The target was a NUDIX domain-containing protein from Actinomadura harenae.

Target sequence: MVVQRSARGLLVQEGKLVLIKRTRPGRSPYFVAPGGKVEDSDPSVAAALRREVREELGGTIGIPTQVLLITDVLGIGSEGVRRLGVQHFFAAALLGYDLSARAGREFTRPHPPPPRTNEKVHQHQDPDELAAVDLKPPRLAGYLAANLTAVTAEATRAGSARHDERMLR

Starting binder sequence: MDEFSEEELEKLKKSIKEEVSKMKKEGKSLDEINEYIIKAVKKAREKYPKSKGKLFTVYINGN

In silico complex, binder last:
């Protein structure tokens, strides 16, 4: 069985959680935390998060603190699963972002054809607002409903460059 | 028949949670705890190869 790791950020800016809204024709909109697959060239899962935030938002983050690990069964074959998806979720401050500075910006070259999905930065603050959106994975939504205040506090502390020894060991 | 029952899944989650709590008390690193969880889930998944869409959620920091 092969493990496929991803890094996702529960990014907080101005007290609000930052999510990416995705839309596709014929499908309801859904929301995801910024992030993506850990690549072989990434020196750590946290480094993958920093790279993904730069690529997706043109953004920078404070010190990331892992708060949640979600495992998922990938590859719905007739005989079960050959890949285990492992999603690492980090609380972090989003120190700034610039969507015009995203990697792969297409200002000077609008090809290939625009993706069928639209991605927008959305900020959410209240658990009830998060419960009203289709947040992927669904277990993240349950976690945030119970823990958003703690996640926000953790991200804010890390963004002020405090040297809490929770994860750095 | 090669799927988690609800009872077996809850036993697995409880066992992993208890071991993670023990590892935290022993001062194990986050990397060590992550690797334990991943290994435990892989082993359980090999035992129940037909289970689909089951997520194992482990809280690392927080309640």
């Amino acid at each position: 069985m092969v493990v496929q790791r991803s890094a996702r950020g529960l990014l907080v800016q101005e007290g609000k959680l930052v999510l990416i809204k995705r839309t596709r024709p014929g499908r309801s909109p859904y929301f995801v935390a910024p992030g993506g697959k850990v690549e072989d060239s990434d020196p750590s899962v946290a480094a993958a998060l920093r790279r993904e935030v730069r690529e997706e938002l043109g953004g920078t983050i404070g010190i990331p603190t892992q708060v949640l690990l979600i495992t998922d069964v990938l590859g719905i074959g007739s005989e079960g699963v050959r890949r285990l998806g492992v999603q690492h979720f980090f609380a972090a401050a989003l120190l700034g972002y610039d969507l015009s500075a995203r990697a792969g910006r297409e200002f000077t070259r609008p090809h290939p054809p625009p993706p069928r999905t639209n991605e927008k930065v959305h900020q959410h603050q209240d658990p009830d607002e998060l419960a009203a959106v289709d947040l992927k994975p669904p277990r993240l939504a349950g976690y945030l409903a119970a823990n958003l205040t703690a996640v926000t506090a953790e991200a804010t502390r890390a963004g002020s460059a405090r040297h809490d020894e929770r994860m750095l060991r | 028949m090669d799927e988690f029952s609800e009872e077996e899944l809850e036993k697995l989650k409880k066992s992993i949670k208890e071991e993670v709590s023990k590892m935290k008390k022993e001062g194990k690193s986050l990397d060590e705890i992550n690797e334990y969880i991943i290994k435990a889930v892989k082993k359980a998944r090999e035992k129940y190869p037909k289970s689909k869409g089951k997520l194992f959620t482990v809280y690392i920091n927080g309640n």

All structures and binding outcomes below were computed predictions, not measurements.

## Design 1: K54V+N61Y

K54V+N61Y was predicted to be affinity-neutral, and the starting binder remained the incumbent. In a binder loop, Lys54 had only grazed target Thr71 and Asp72, whereas valine rested against Asp72. Near the binder's C-terminus, Tyr61 kept the asparagine's backbone pairing with target Val67, reached Glu154 and made a backbone hydrogen bond to Tyr143. These additions brought no net gain.

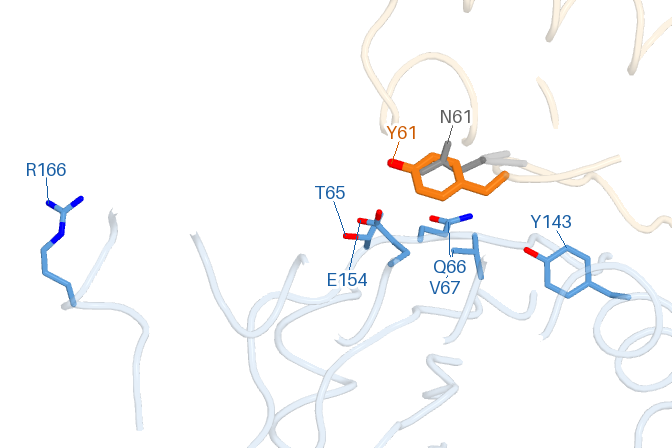
The N61Y change near target Val67, Tyr143 and Glu154, with the old side chain gray, the new one orange and target residues blue. These views use one predicted model apiece and draw its polar contacts as dashes; the discussion ignores those that don't recur across predictions.

## Design 2: L30W+E35A

As for L30W+E35A, the binder was predicted to bind worse, and the pair was dropped. In the binder's second helix, Leu30 had lain against target Gln66 and Glu35 had formed a salt bridge with target Arg5. The variant could not be placed reliably. Tryptophan's bulk or the missing charge might have been responsible, but the effects were not separable.

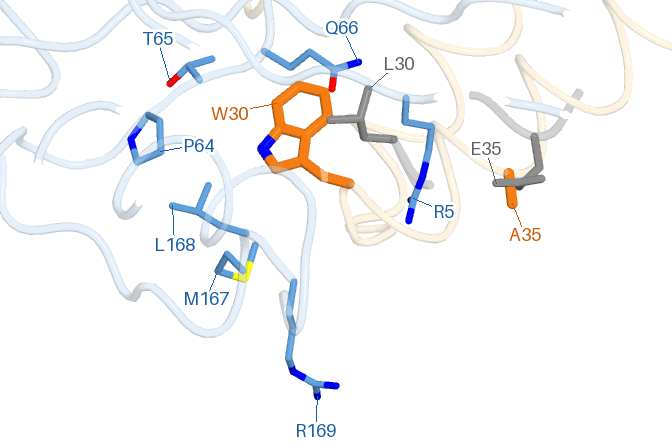
The L30W and E35A changes, with target residues including Arg5 and Gln66.

## Design 3: P49K+F56Q

With P49K+F56Q, the modelled binder held the target far less firmly, and the incumbent stood. Binder Pro49, in a loop, had made no lasting target contact, while Phe56, in the binder's strand, had hydrogen-bonded through its backbone to target Thr71. No dependable binding geometry emerged. Losing a rigid proline or a hydrophobic strand residue could have unsettled this segment.

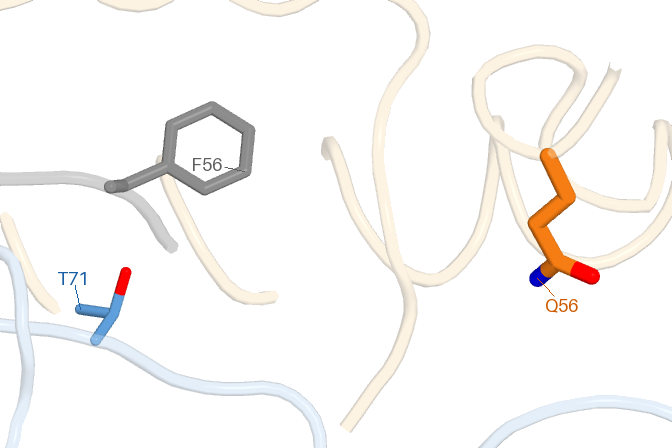
The F56Q change beside target Thr71, with the variant laid onto the earlier design's pose.

## Design 4: F56I

Swapping in F56I gave a stronger predicted binder, which became the incumbent. Ile56 kept the same backbone bonds to target Thr71. Elsewhere, binder Arg45 gained a salt bridge with target Asp72 and binder Thr57 met target Leu68, while the bridge from Glu35 to target Arg5 disappeared. Beta-branched isoleucine favors an extended backbone, so it may have helped by steadying the strand that paired with the target.

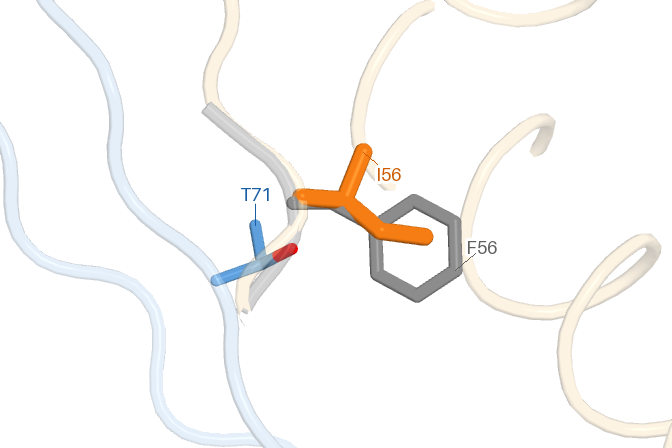
The F56I change beside target Thr71.

## Design 5: N61Q

N61Q likely left the binder much looser than the incumbent and was discarded. In the incumbent, binder Asn61 had touched target Thr65 and hydrogen-bonded to the backbone of Gln66. The glutamine variant had no trustworthy placement. Glutamine carries the same amide on a longer arm, but size alone was a poor explanation, since tyrosine had been tolerated here in design 1. The contacts left the loss unexplained.

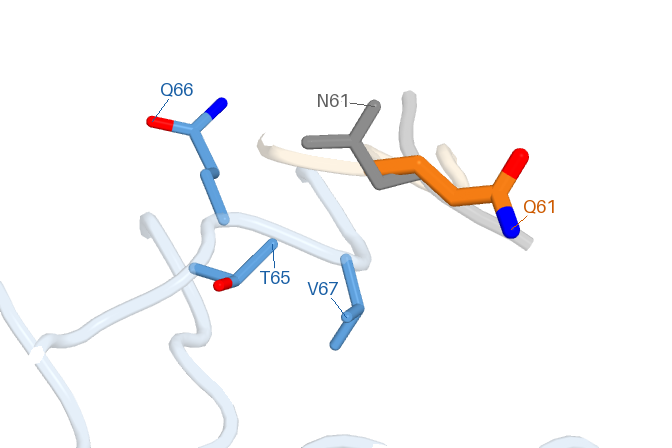
The N61Q change near target Thr65, Gln66 and Val67, with the variant laid onto the earlier design's pose.

## Design 6: R45Y+K52D

R45Y+K52D was predicted to be affinity-enhancing, and both changes were carried forward. In the binder's second helix, Arg45 had contacted target Met1, Asp72 and Val73. Tyrosine gave up the salt bridge to Asp72 but kept that packing, extended it to Leu84, and hydrogen-bonded to the Thr71 backbone and, through its own backbone, to Arg82.

In the following loop, binder Lys52 had lacked a stable partner, whereas Asp52 touched target Val73 and formed a salt bridge with Arg82. An aromatic ring on hydrophobic residues and an acid beside arginine were both plausible contributors.

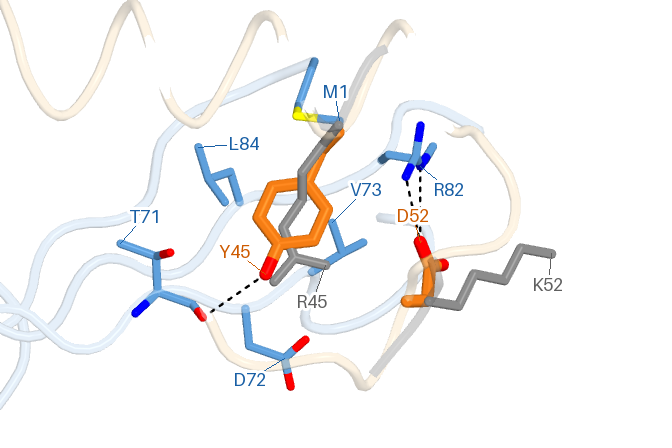
The R45Y and K52D changes, with target Met1, Thr71, Asp72, Val73, Arg82 and Leu84.

## Design 7: G53Y

As for G53Y, predicted binding worsened, so glycine stayed. The backbone of binder Gly53 had hydrogen-bonded to target Asp72, but tyrosine found no consistent contact. Binder Asp52 also lost target Val73 and Arg82, and Tyr45 lost its bond to target Thr71, despite new contacts elsewhere. The loop may have depended on a backbone conformation that glycine adopts more easily than other residues.

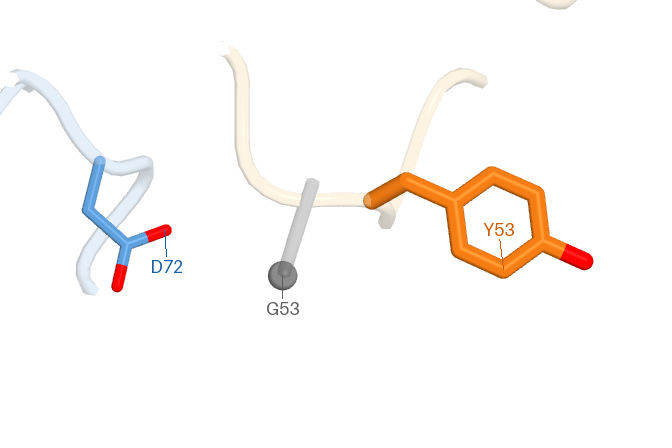
The G53Y change, with target Asp72.

## Design 8: E46K+G53A

With E46K+G53A, the binder was predicted to hold the target less firmly, and neither change was kept. Binder Glu46, in the second helix, had touched target Met1, and Gly53 had bonded to target Asp72. Neither replacement engaged the target steadily. Binder Ile38 also lost target Val3, and Lys42 lost Met1. The result was consistent with a need for glycine at 53, although the charge reversal at 46 could have contributed.

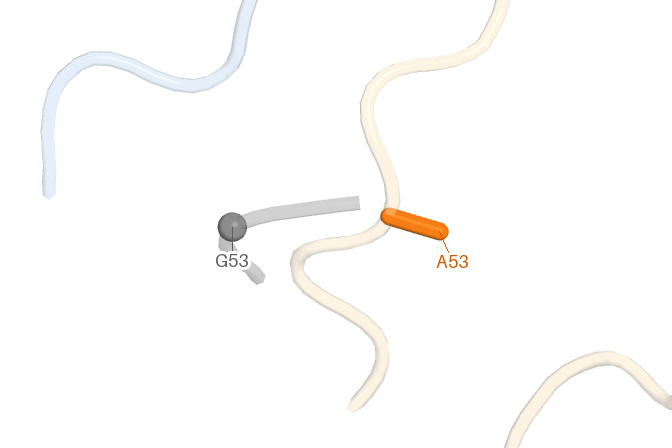
The G53A change, with the old binder laid onto the new pose and no target residue close enough to be drawn.

## Design 9: K13E

Introducing K13E strengthened predicted binding and produced a new incumbent. Lys13, in the binder's first helix, had placed a positive charge near target Arg139. Glutamate turned that unfavorable pairing into a salt bridge, the likeliest source of the gain. Binder Thr57 also acquired a hydrogen bond to Arg139, while some contacts with target Met1 and Gln66 lapsed.

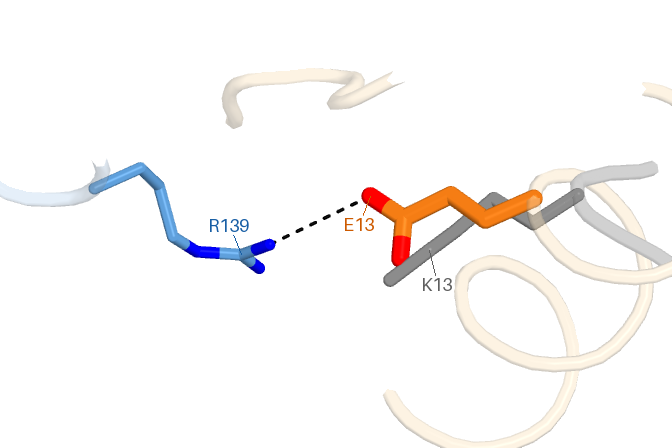
The K13E change beside target Arg139.

## Design 10: E46L

E46L was likely on par with the incumbent and was not adopted. Binder Glu46 now only skimmed target Met1 and Arg82, whereas leucine settled against Met1. The hydrophobic pairing was chemically reasonable, but contact with the target's N-terminal residue, which was probably mobile, appeared to be worth little.

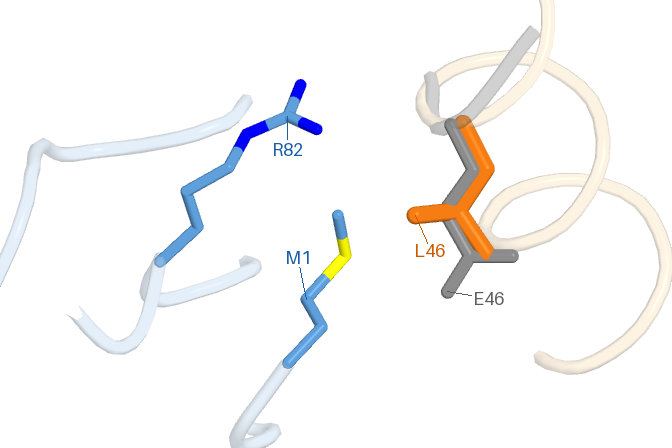
The E46L change near target Met1 and Arg82.

## Design 11: K42M+I56F

K42M+I56F was predicted to be strongly affinity-reducing, and the incumbent was retained. In the binder's second helix, Met42 touched target Met1 just as lysine had. Phe56 kept the backbone pairing with target Thr71 but lost a further hydrogen bond to it. Binder Tyr45 also lost its bond to Thr71 and its packing on Asp72, and Leu55 left target Ile70. Design 4 pointed to the returning phenylalanine as a cause, though a share for K42M could not be excluded.

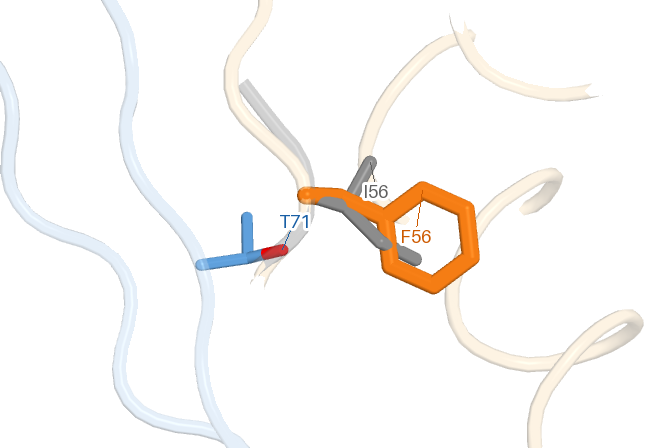
The I56F change beside target Thr71.

## Design 12: Y45D

As for Y45D, the binder was predicted to bind far worse, and tyrosine was kept. Binder Asp45 formed a salt bridge with target Arg82 and touched Met1, but gave up the ring's packing on Asp72, Val73 and Leu84 and the hydrogen bond to Thr71. Binder Asp52, Gly53 and Leu55 lost contacts too. A short acid evidently could not fill this partly hydrophobic site, and target Asp72 may have repelled it.

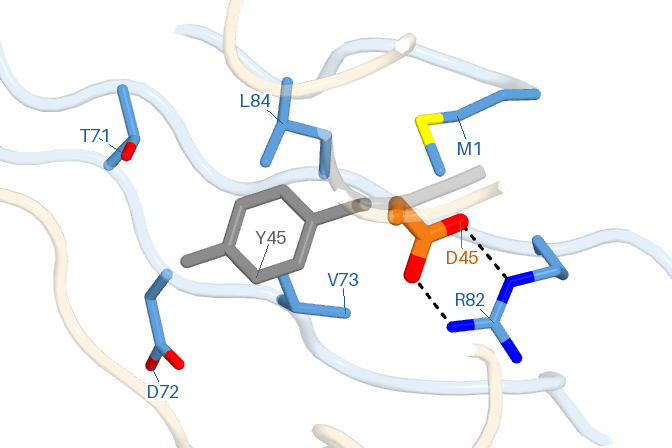
The Y45D change, with target Met1, Thr71, Asp72, Val73, Arg82 and Leu84.

## Design 13: L30M+T57A

With L30M+T57A, the modelled binder held the target more firmly and became the incumbent. Binder Met30 lay against target Gln66, as leucine had. In the binder's strand, Ala57 replaced threonine's hydrogen bond to target Arg139 with simple packing, and the backbone of binder Leu55 gained a bond to that arginine. Binder Ile56 lost a bond to target Thr71, and Ile60 lost touch with Leu69. The smaller alanine may have let Arg139 approach the backbone, but neither change was tested alone.

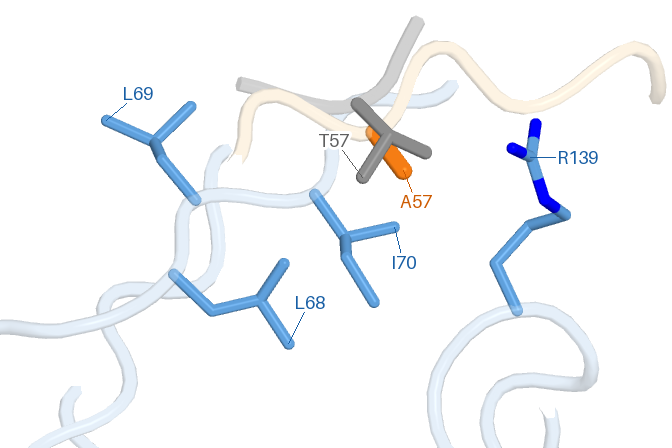
The T57A change, with target Leu68, Leu69, Ile70 and Arg139.

## Design 14: I38W

Swapping in I38W gave a much weaker predicted binder, which was set aside. Ile38, in the binder's second helix, had rested on target Val86. Tryptophan additionally reached Val3, Gln4 and Arg5, but the binder shifted on the target. Its Glu13 lost the bridge to target Arg139, and its Val41 lost target Thr71 and Leu84. The large ring apparently gained local contact by displacing the rest of the interface.

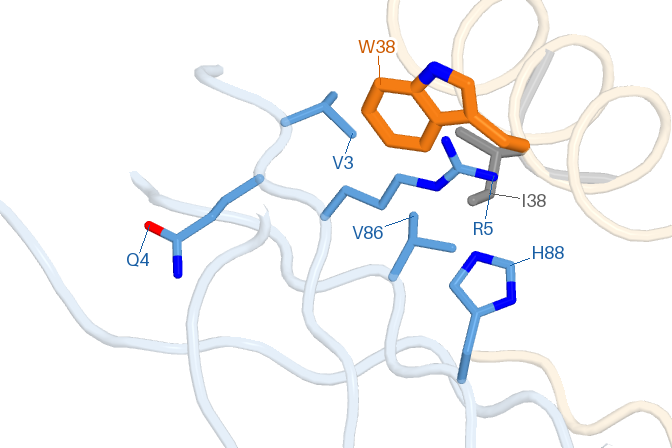
The I38W change near target Val3, Gln4, Arg5, Val86 and His88, with the old binder laid onto the new pose.

## Design 15: D52S

D52S likely made the binder looser than the incumbent, so aspartate remained. Binder Ser52 had no charge for the salt bridge with target Arg82 and only brushed Val73 and Gly75. Arg82 instead bonded to the backbone of binder Tyr48 and Ser51, while binder Tyr45 lost contacts with target Thr71, Asp72 and Leu84. The acid thus seemed to help position the tyrosine as well as pair with the arginine.

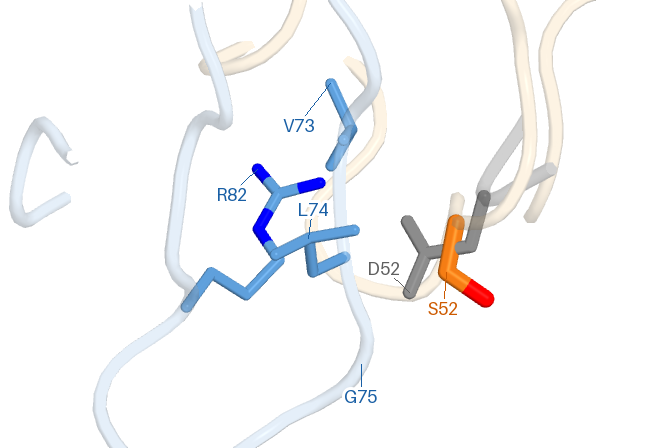
The D52S change, with target Val73, Leu74, Gly75 and Arg82.

## Design 16: V41N

V41N was predicted to be affinity-neutral and was not carried forward. Val41, in the binder's second helix, had sat against target Thr71 and Leu84. Asparagine lost Leu84 but stayed against Thr71 and hydrogen-bonded to it. The polar gain may have offset the hydrophobic loss.

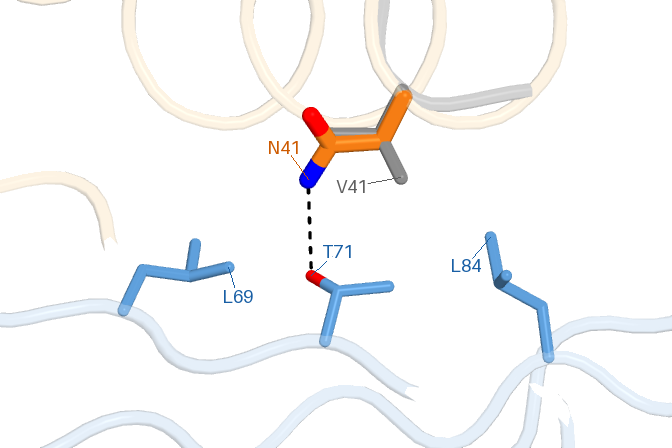
The V41N change near target Leu69, Thr71 and Leu84.

## Overall best design and target preferences

Design 13 was the best overall, combining K13E+L30M+R45Y+K52D+F56I+T57A. It was predicted to bind far better than the starting binder, with a confidently modelled interface.

Final binder sequence: MDEFSEEELEKLEKSIKEEVSKMKKEGKSMDEINEYIIKAVKKAYEKYPKSDGKLIAVYINGN

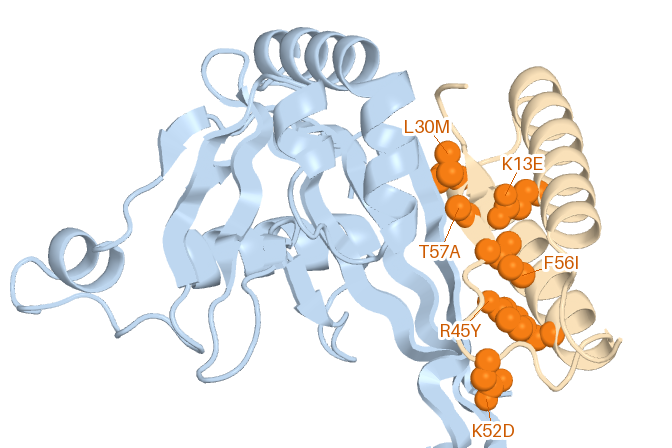
The whole final complex, with the target pale blue, the binder pale orange and side chains that differ from the start as orange spheres.

The predictions favored a binder whose backbone, at positions 56, 58, 60 and 61, paired with target Thr71, Leu69 and Val67. Isoleucine suited position 56 better than phenylalanine, and alanine was compatible with 57. Binder Leu55 covered target Ile70 and Pro138, and Tyr59 covered Leu68 and Tyr143, although neither was varied.

Along the second helix, the predictions favored moderately sized hydrophobic side chains at 30 and 38, facing target Gln66 and Val86, and tyrosine at 45, spanning Asp72, Val73 and Leu84. Position 41 accepted valine or asparagine. Acids were preferred at 13 and 52, opposite target Arg139 and Arg82, as was glycine at 53.

Choices to avoid, on these predictions, were lysine at 13, tryptophan at 38, aspartate at 45, serine at 52, tyrosine and possibly any side chain at 53, and glutamine at 61. Added contacts with target Met1 or Arg5 did not make up for disturbing the central contacts around target Thr71.